A Designed Antibody Against Ferrous Iron Transport Protein A

The target is ferrous iron transport protein A from Paenibacillus, a small protein associated with bacterial iron uptake. The binder, an antibody Fv, meets it at a site made largely of loops. All structures and outcomes described here are computed, and none has been measured.

Target sequence: MPEHISLLRIPMGQTVRLQSLASLHPSLRRRLTDMGIDEGSIIRLKKISLLGGPIVIECNGQLIGLRQNQVKQLEVVPTWT

Starting design: VH: QVQLVESGGGVAQPGRSLRLSCAASGFDIDDYNMHWVRQAPGKGLEWVAGIGPYGSLIYYTDSVKGRFTISRDNSRSTLYLDINSLRAEDTAVYYCARTEEEDTGGLTMLWGLGTLVTVSS VL: DIQVTQSPSSLSAFVGDRVTITCRASQGEYNTLNWYQQKPGRAPKLLISSPSSRQRGVPSRFTASGSGTHFTLTISSLQPEDFATYYCQQYSLSPSGAFGGGTKVDIK

Predicted starting complex, target first:
């Protein structure tokens, strides 16, 4: 069984694939879906602060600001292997 | 009681190395972002280095890149700062800090007591 | 390079005065800024995070506002225990954040 990982474990600039939106808060799920971000979307961590606050990811040429606790809800898998 | 205690400070000559340690008591550091913040005598705060809970997200301020190494040993609940090629401007009190972003978006912090590093020629 | 400029660097005030400290960042893409208080010989204390949320136990006379590149900390009625050095820190434009230079608040 493939196991999802936290985006916070991935080195900056690395791409991952969004596995599921099911565990997201409904408002976040709606926001991402409205931006065309769905299961299978390729995302990249662009900017993070270890003090918390906004984390910037890139998907489909868009930059998206998320809170660290929202990023923890993202179920992702590596794009390698 | 929850606390962070730094150690390993002292007097050193330029060009030498030191290891600072930060021991957690009353909690494990496993899930926290950990940081070193320094303050030269009579000067302001400088965020020196930070490390995520999994060790893959690491930050250094520009003045210490290539000389300082932050690391963590979660099994000992201890944070380290290896300071190499010491310079006079590295003279400072070094604080260890733990940060956590709460589910509400708030930030909580725990600070150590500080350890003094003096670099003298 | 991201710069955080804090003003004034020092001020003298009487107990009861209203005090305002300003922090400016060179870039304002994200609205995340912390305010700290530090008394001599002690570690800093986080007062306000992100950019207006008071920490538990911080008196209501401490308020923060601002967005973009301009942020303020206001102490509405300065008390004897408020004489300290205050720092801002912006952390959305740098991996771990940049501190302002500090503002020393002295008794007049």
């Amino acid at each position: 069984m493939p196991e999802h990982i936290s985006l916070l474990r991935i080195p900056m600039g690395q791409t991952v694939r969004l596995q599921s939106l099911a565990s997201l808060h409904p408002s976040l799920r709606r926001r991402l879906t409205d931006m065309g971000i769905d299961e299978g979307s390729i995302i990249r961590l662009k900017k993070i602060s270890l003090l918390g606050g906004p984390i910037v990811i890139e998907c489909n040429g868009q930059l998206i600001g998320l809170r660290q606790n929202q990023v923890k809800q993202l179920e992702v898998v590596p794009t390698w292997t | 009681q929850v606390q962070l205690v730094e150690s390993g400070g002292g007097v050193a000559q330029p060009g030498r190395s030191l290891r600072l340690s930060c021991a957690a008591s009353g909690f494990d550091i496993d899930d926290y972002n950990m940081h070193w913040v320094r303050q030269a005598p009579g000067k302001g705060l400088e965020w020196v280095a930070g490390i995520g809970p999994y060790g893959s997200l690491i930050y250094y301020t520009d003045s210490v890149k290539g000389r300082f190494t932050i690391s963590r040993d979660n099994s000992r609940s201890t944070l380290y700062l290896d300071i190499n090629s010491l310079r006079a401007e590295d003279t400072a009190v070094y604080y260890c800090a733990r940060t956590e972003e709460e589910d509400t978006g708030g930030l909580t912090m725990l600070w150590g007591l500080g350890t003094l590093v003096t670099v003298s020629s | 390079d991201i710069q955080v400029t804090q003003s004034p660097s020092s001020l003298s005030a009487f107990v009861g005065d209203r005090v305002t400290i300003t922090c400016r960042a060179s870039q304002g893409e994200y609205n995340t800024l912390n305010w700290y208080q530090q008394k001599p010989g002690r570690a800093p204390k986080l007062l306000i995070s992100s950019p207006s949320s008071r920490q538990r136990g911080v008196p209501s006379r401490f308020t923060a506002s601002g967005s973009g590149t301009h942020f303020t900390l206001t102490i509405s009625s300065l008390q004897p225990e408020d004489f300290a050095t205050y720092y801002c820190q912006q952390y959305s434009l740098s991996p771990s954040g940049a501190f302002g230079g500090g503002t020393k608040v002295d008794i007049k």

Numbering is sequential along each chain. Binder residues are marked heavy or light, and unmarked residues belong to the target. At the start, heavy N33, H35, W47 and L107 and light Y91 surround the target's L50 and L51, while heavy Y54 lies against R9. Each step alters the incumbent, the best design so far, and is compared with it.

The first step changes N to G at heavy position 33, Y to D at heavy 54 and S to G at light 92. It comes out behind in the prediction. Heavy N33 packs on L50 and hydrogen-bonds to its backbone, heavy Y54 covers R9, and light S92 grazes K47. The variant cannot be placed reliably, but removing two contacting side chains is a plausible cause. The starting design remains the incumbent.

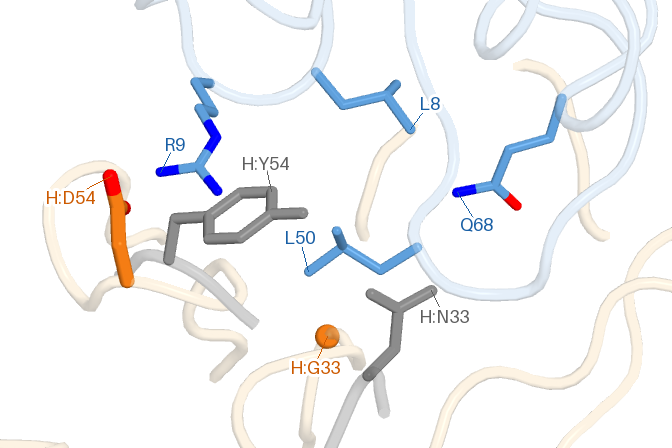
Heavy N to G at 33 and Y to D at 54 are overlaid on the earlier pose near R9 and L50, with old side chains gray, new ones orange and target residues blue. Each close-up shows one of several predicted models, with close polar atoms joined by dashes; the text goes by what most predictions agree on, which may be fewer bonds.

With L to N at heavy position 57 and P to S at light 95, predicted affinity increases. Heavy L57 rests on I48 and L50, whereas the asparagine hydrogen-bonds to the backbone of I10 and M12. An amide, able to donate and accept, seems suited to this exposed main chain. Light 95 gives up its faint contacts. Elsewhere, heavy D31 gains a salt bridge with R9, and heavy Y59 bonds to the backbone of I48. Both changes are kept.

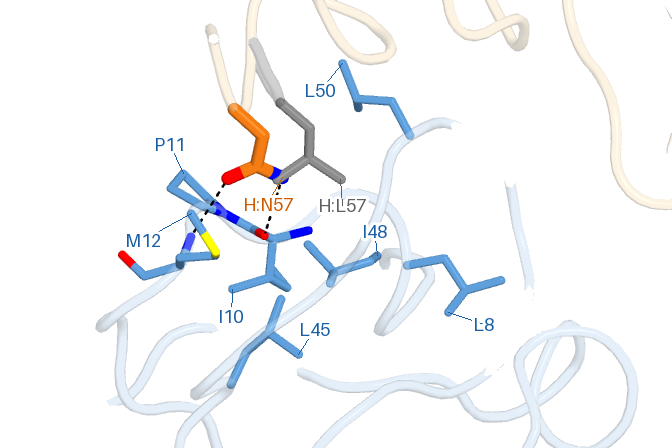
Heavy L to N at 57 is shown with I10, M12, I48 and L50.

The next step changes three heavy residues: G to R at position 50, T to M at 99 and E to G at 101. Computed binding goes down sharply. In the incumbent, heavy G50 borders L50, heavy T99 bonds to its backbone, and heavy E101 bonds to the backbone of G53 and N69. No dependable pose emerges, so crowding around L50 and lost hydrogen bonds are only candidate explanations.

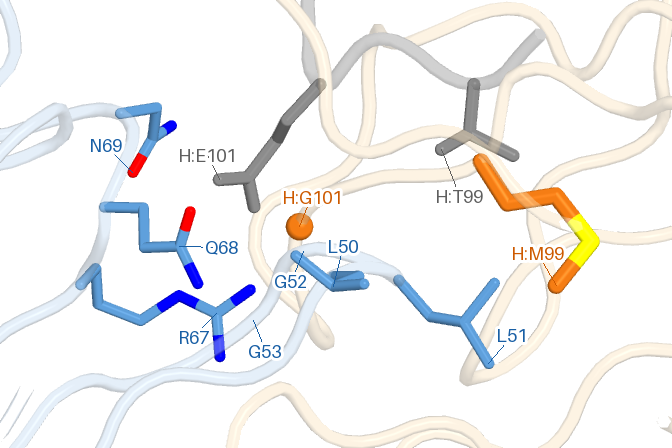
Heavy E to G at 101 and T to M at 99 are overlaid on the earlier pose near L50, G53 and N69.

Changing E to Y at heavy position 101 and L to E at light 93 is predicted to diminish binding. The tyrosine lies against Q68 without the glutamate's hydrogen bonds. Light E93 forms a salt bridge with K47 but gives up the leucine's packing on I48, P54 and V56. The new charge pair apparently does not repay these losses.

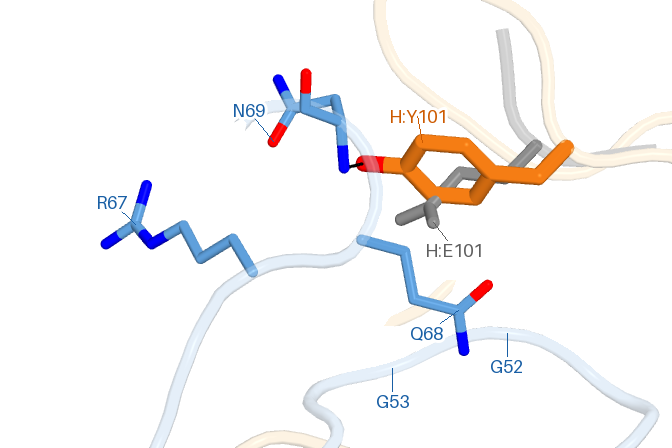
Heavy E to Y at 101 is shown with G53, Q68 and N69.

Predicted binding is weaker with I to F at heavy position 51 and Y to V at heavy 59. Heavy I51 only brushes L50, but heavy Y59 packs on M12 and L50 and bonds to the backbone of I48. Valine has neither the reach nor the hydroxyl for that role, which may matter, although the variant's placement is uncertain.

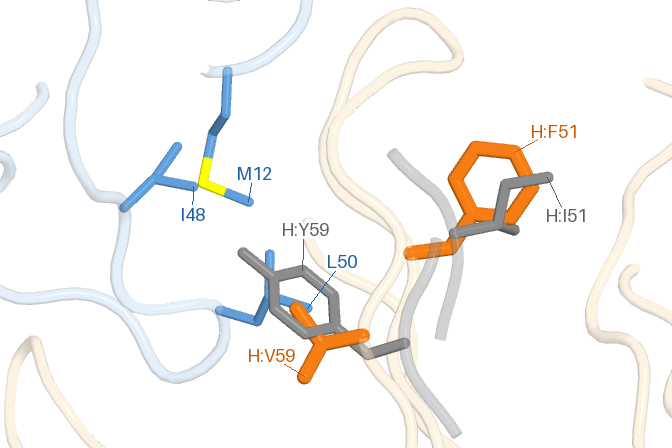
Heavy Y to V at 59 and I to F at 51 are shown with M12, I48 and L50.

The pairing of P to L at heavy position 53 and Y to N at heavy 54 comes out ahead in the prediction. The leucine packs on R9, which the proline hardly reaches, and the asparagine replaces the tyrosine's packing with a hydrogen bond to the R9 backbone. Heavy D30 also gains a backbone hydrogen bond with R9. The two new residues appear to share the work of holding the arginine, and both join the incumbent.

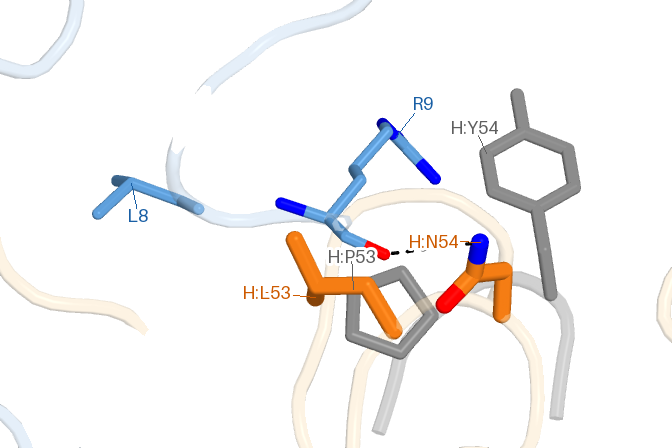
Heavy P to L at 53 and Y to N at 54 are shown with L8 and R9.

After L to P at heavy position 53 and N to D at heavy 57, predicted affinity decreases steeply. The proline no longer packs on R9, and heavy D30 and N54 lose their bonds to that residue. The aspartate touches M12 and I48 but makes neither of the asparagine's backbone bonds, perhaps because a carboxylate cannot donate to a carbonyl.

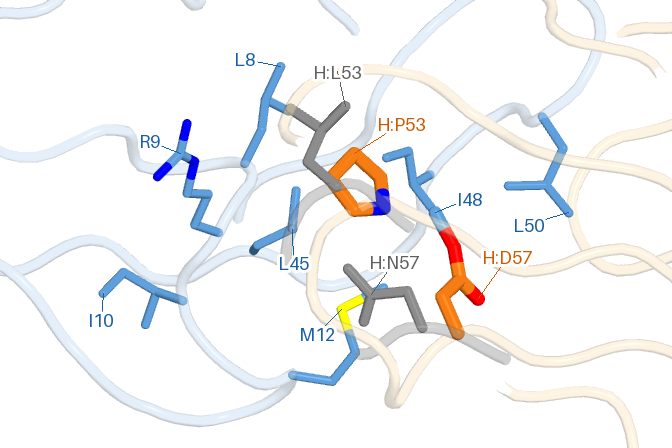
Heavy N to D at 57 and L to P at 53 are shown with R9, I10, M12 and I48.

A step with G to L at heavy position 52 and L to V at light 93 falls far behind in the prediction. Heavy G52 sits at the edge of L50, and light L93 packs on K47, I48 and P54. The variant has no trustworthy pose. Added bulk at the first position and shorter reach at the second could each contribute.

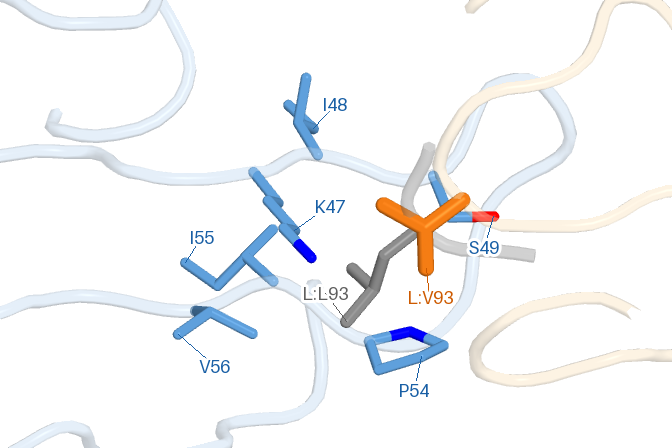
Light L to V at 93 is shown with K47, I48 and P54.

Computed binding goes down a long way with L to S at heavy position 53 and S to R at light 92. Serine offers little of the leucine's surface for R9, and arginine puts a long, charged chain where light S92 just reaches S49. The model finds no convincing placement, leaving both explanations tentative.

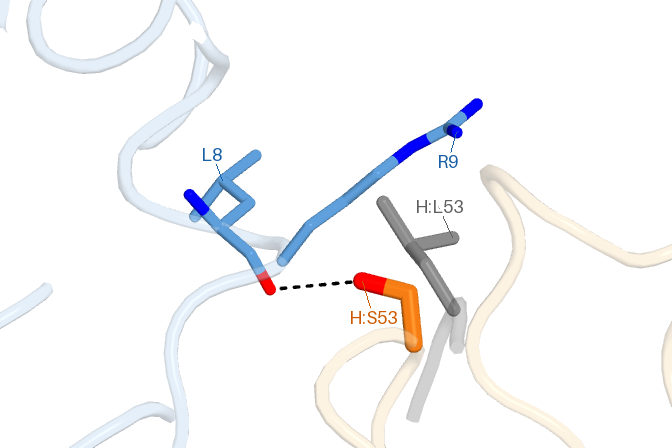
Heavy L to S at 53 is shown with L8 and R9.

Combining L to P at heavy position 53 with G to S at heavy 105 is predicted to diminish binding. Neither new residue holds a steady contact. Heavy G105 only skims N69 in the incumbent, so the lost leucine packing on R9 is the likelier cause, as the other replacements of that leucine also suggest.

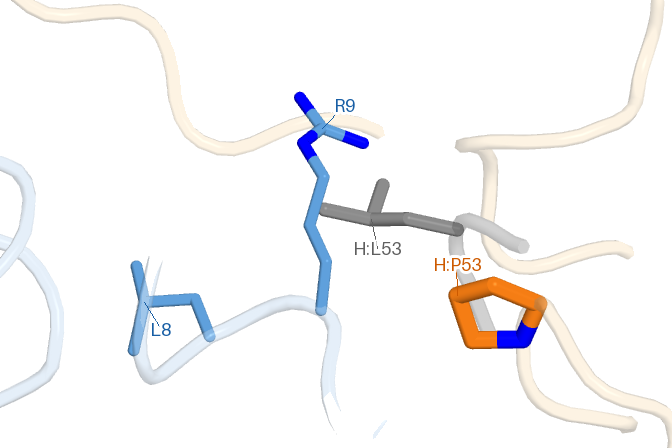
Heavy L to P at 53 is shown with L8 and R9.

When G changes to P at heavy position 52 and G to R at heavy 105, predicted binding is weaker. The proline adds packing on I48 and L50, while the arginine finds no lasting partner. Heavy N54 shifts its bond from R9 to I10, and heavy N57 loses its bond to M12. Filling this space may disturb the neighboring asparagines, despite a new salt bridge between heavy E101 and R67.

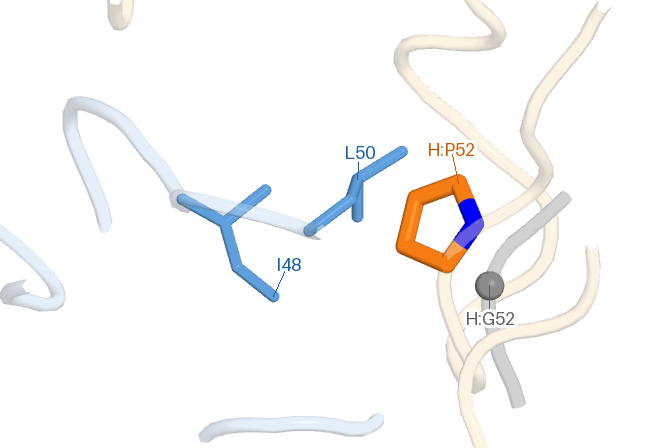
Heavy G to P at 52 is shown with I48 and L50.

Changing G to I at heavy position 55 and T to A at heavy 99 is predicted to boost binding. Heavy 55 has no steady contact before or after. The alanine drops the threonine's bond to the L50 backbone, but heavy H35 now bonds there, and heavy N54 gains packing on I10 and P11. The benefit may therefore come through neighboring residues. Both changes are carried forward.

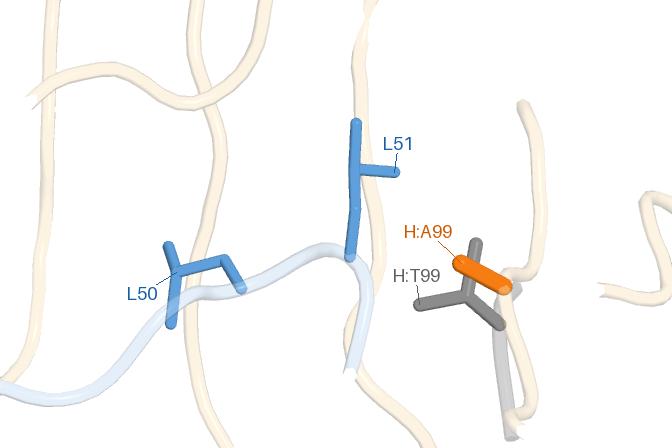
Heavy T to A at 99 is shown with L50 and L51.

Computed binding goes up with I to F at heavy position 29, T to K at light 32 and S to G at light 92. Heavy 29 stays out of contact, light K32 just reaches G52, and light G92 lies lightly along L51 to P54. Heavy M109 gains packing on L51, though heavy E101 loses its bond to G53 and light E29 its salt bridge with K47. A closer fit around L51 is possible, but the contacts do not clearly explain the gain. All three changes enter the incumbent.

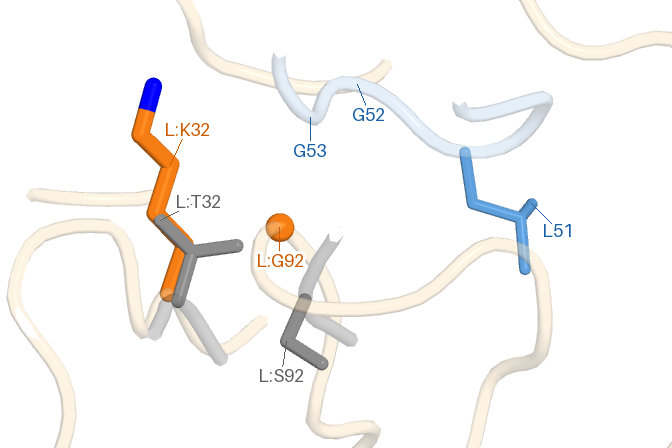
Light S to G at 92 and T to K at 32 are shown near L51, G52 and G53, with the old binder overlaid on the new pose.

With G to L at heavy position 52 and T to N at heavy 108, predicted affinity decreases greatly. Heavy 108 stays away from the target. The leucine packs on I48 and L50, but heavy N57 and N33 lose their packing on those same residues. As with proline, a side chain here seems to displace existing contacts.

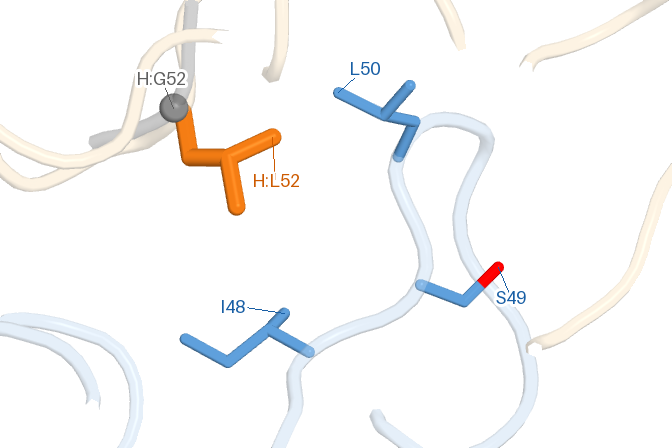
Heavy G to L at 52 is shown with I48, S49 and L50.

Three heavy changes, N to P at position 33, E to D at 102 and L to G at 107, come out behind in the prediction. The proline keeps the packing on L50 but cannot donate a hydrogen bond, and heavy 102 loses a marginal contact with N69. Heavy G107 scarcely reaches L51, and heavy H35 also stops packing on it. A looser enclosure of the two leucines is a reasonable reading.

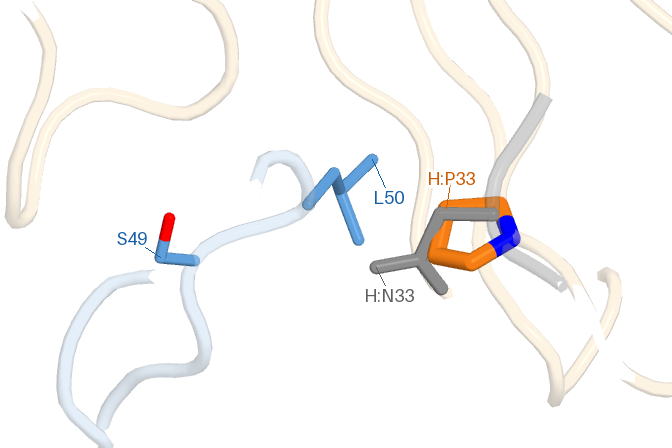
Heavy N to P at 33 is shown with S49 and L50.

Predicted binding is much weaker after H to L at heavy position 35 and Q to W at light 89. Both new residues pack on L51, which the glutamine only grazes. However, the histidine's packing and backbone bond at L50 disappear, as does the bond from heavy N57 to I10. Extra nonpolar surface seems a poor exchange for these polar contacts.

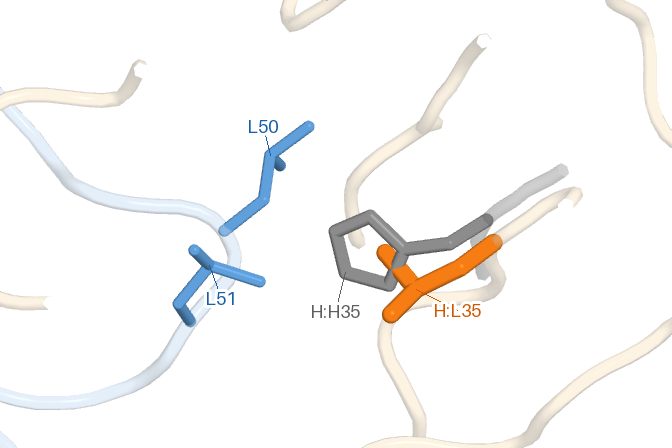
Heavy H to L at 35 is shown with L50 and L51.

Changing D to Q at heavy position 103 and S to Y at light 94 leaves computed binding about the same. Heavy 103 trades a backbone hydrogen bond with N69 for a glancing contact, and light 94 remains at the fringe of K47. These edge positions appear tolerant, and the incumbent stands.

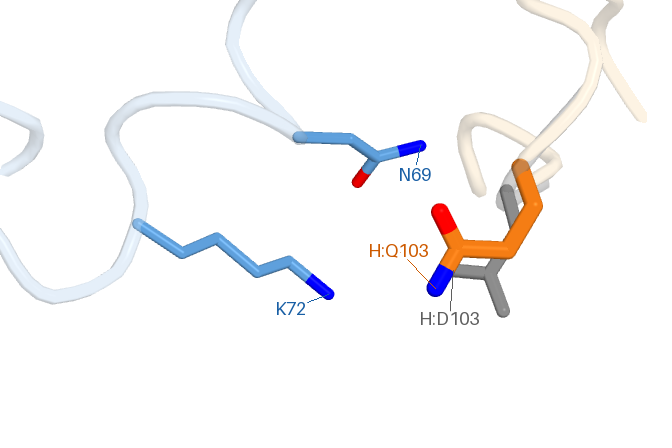
Heavy D to Q at 103 is shown with N69 and K72.

A step with N to V at heavy position 33, Y to V at heavy 59 and G to F at light 92 is predicted to diminish binding severely. Both valines pack on L50, but the bonds to the backbone of L50 and I48 are gone, along with the tyrosine's packing on M12. Light F92 gains a backbone hydrogen bond with S49 and leaves the stretch from L51 to P54. Packing alone again appears insufficient.

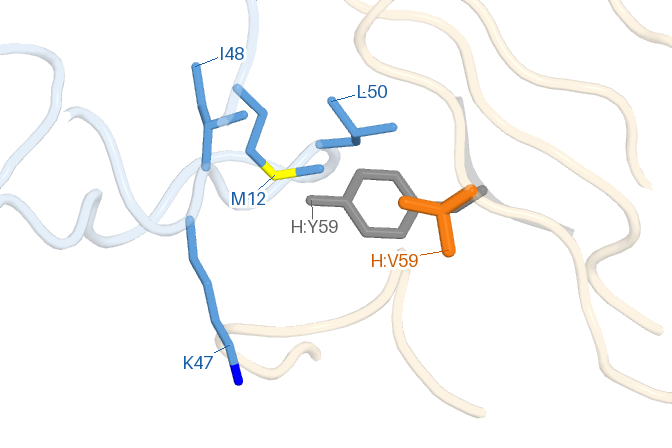
Heavy Y to V at 59 is shown with M12, I48 and L50.

The best design is the incumbent, with heavy F29, L53, N54, I55, N57 and A99 and light K32, G92 and S95. It comes out far ahead of the start in the prediction, and its modelled interface is moderately confident.

Final design: VH: QVQLVESGGGVAQPGRSLRLSCAASGFDFDDYNMHWVRQAPGKGLEWVAGIGLNISNIYYTDSVKGRFTISRDNSRSTLYLDINSLRAEDTAVYYCARAEEEDTGGLTMLWGLGTLVTVSS VL: DIQVTQSPSSLSAFVGDRVTITCRASQGEYNKLNWYQQKPGRAPKLLISSPSSRQRGVPSRFTASGSGTHFTLTISSLQPEDFATYYCQQYGLSSSGAFGGGTKVDIK

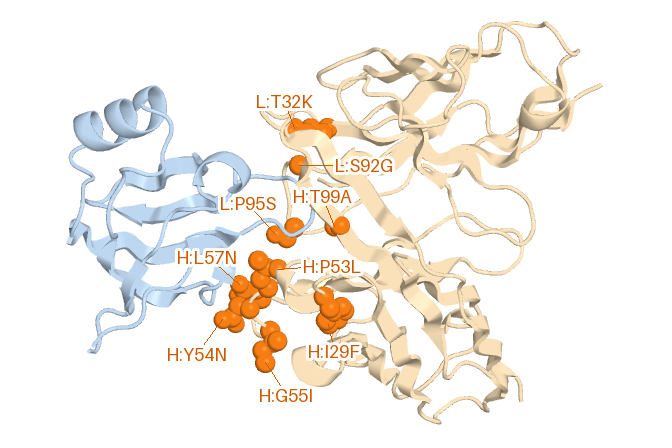
The whole final complex is shown with the target pale blue, the binder pale orange and side chains that differ from the start as orange spheres.

Because every step combines changes, the preferences of single positions remain inferences. The predictions favor a binder that encloses L50 and L51 while hydrogen-bonding to the nearby main chain. Heavy N33 and H35 bond to the backbone of L50 and heavy Y59 to that of I48, while heavy L107 and M109 and light Y91 give L51 its nonpolar cover. Along R9 to M12, the favored residues are asparagines at heavy 54 and 57 for the backbone, with a leucine at heavy 53 and an aspartate at heavy 31 for the arginine.

The predictions also favor small residues near the leucine pair: glycine at heavy 52 and light 92, and alanine at heavy 99. The things to avoid are bulk at those positions, loss of the leucine at heavy 53, and nonpolar replacements for heavy N33, H35 or Y59 that keep some packing but surrender a hydrogen bond to the target's backbone.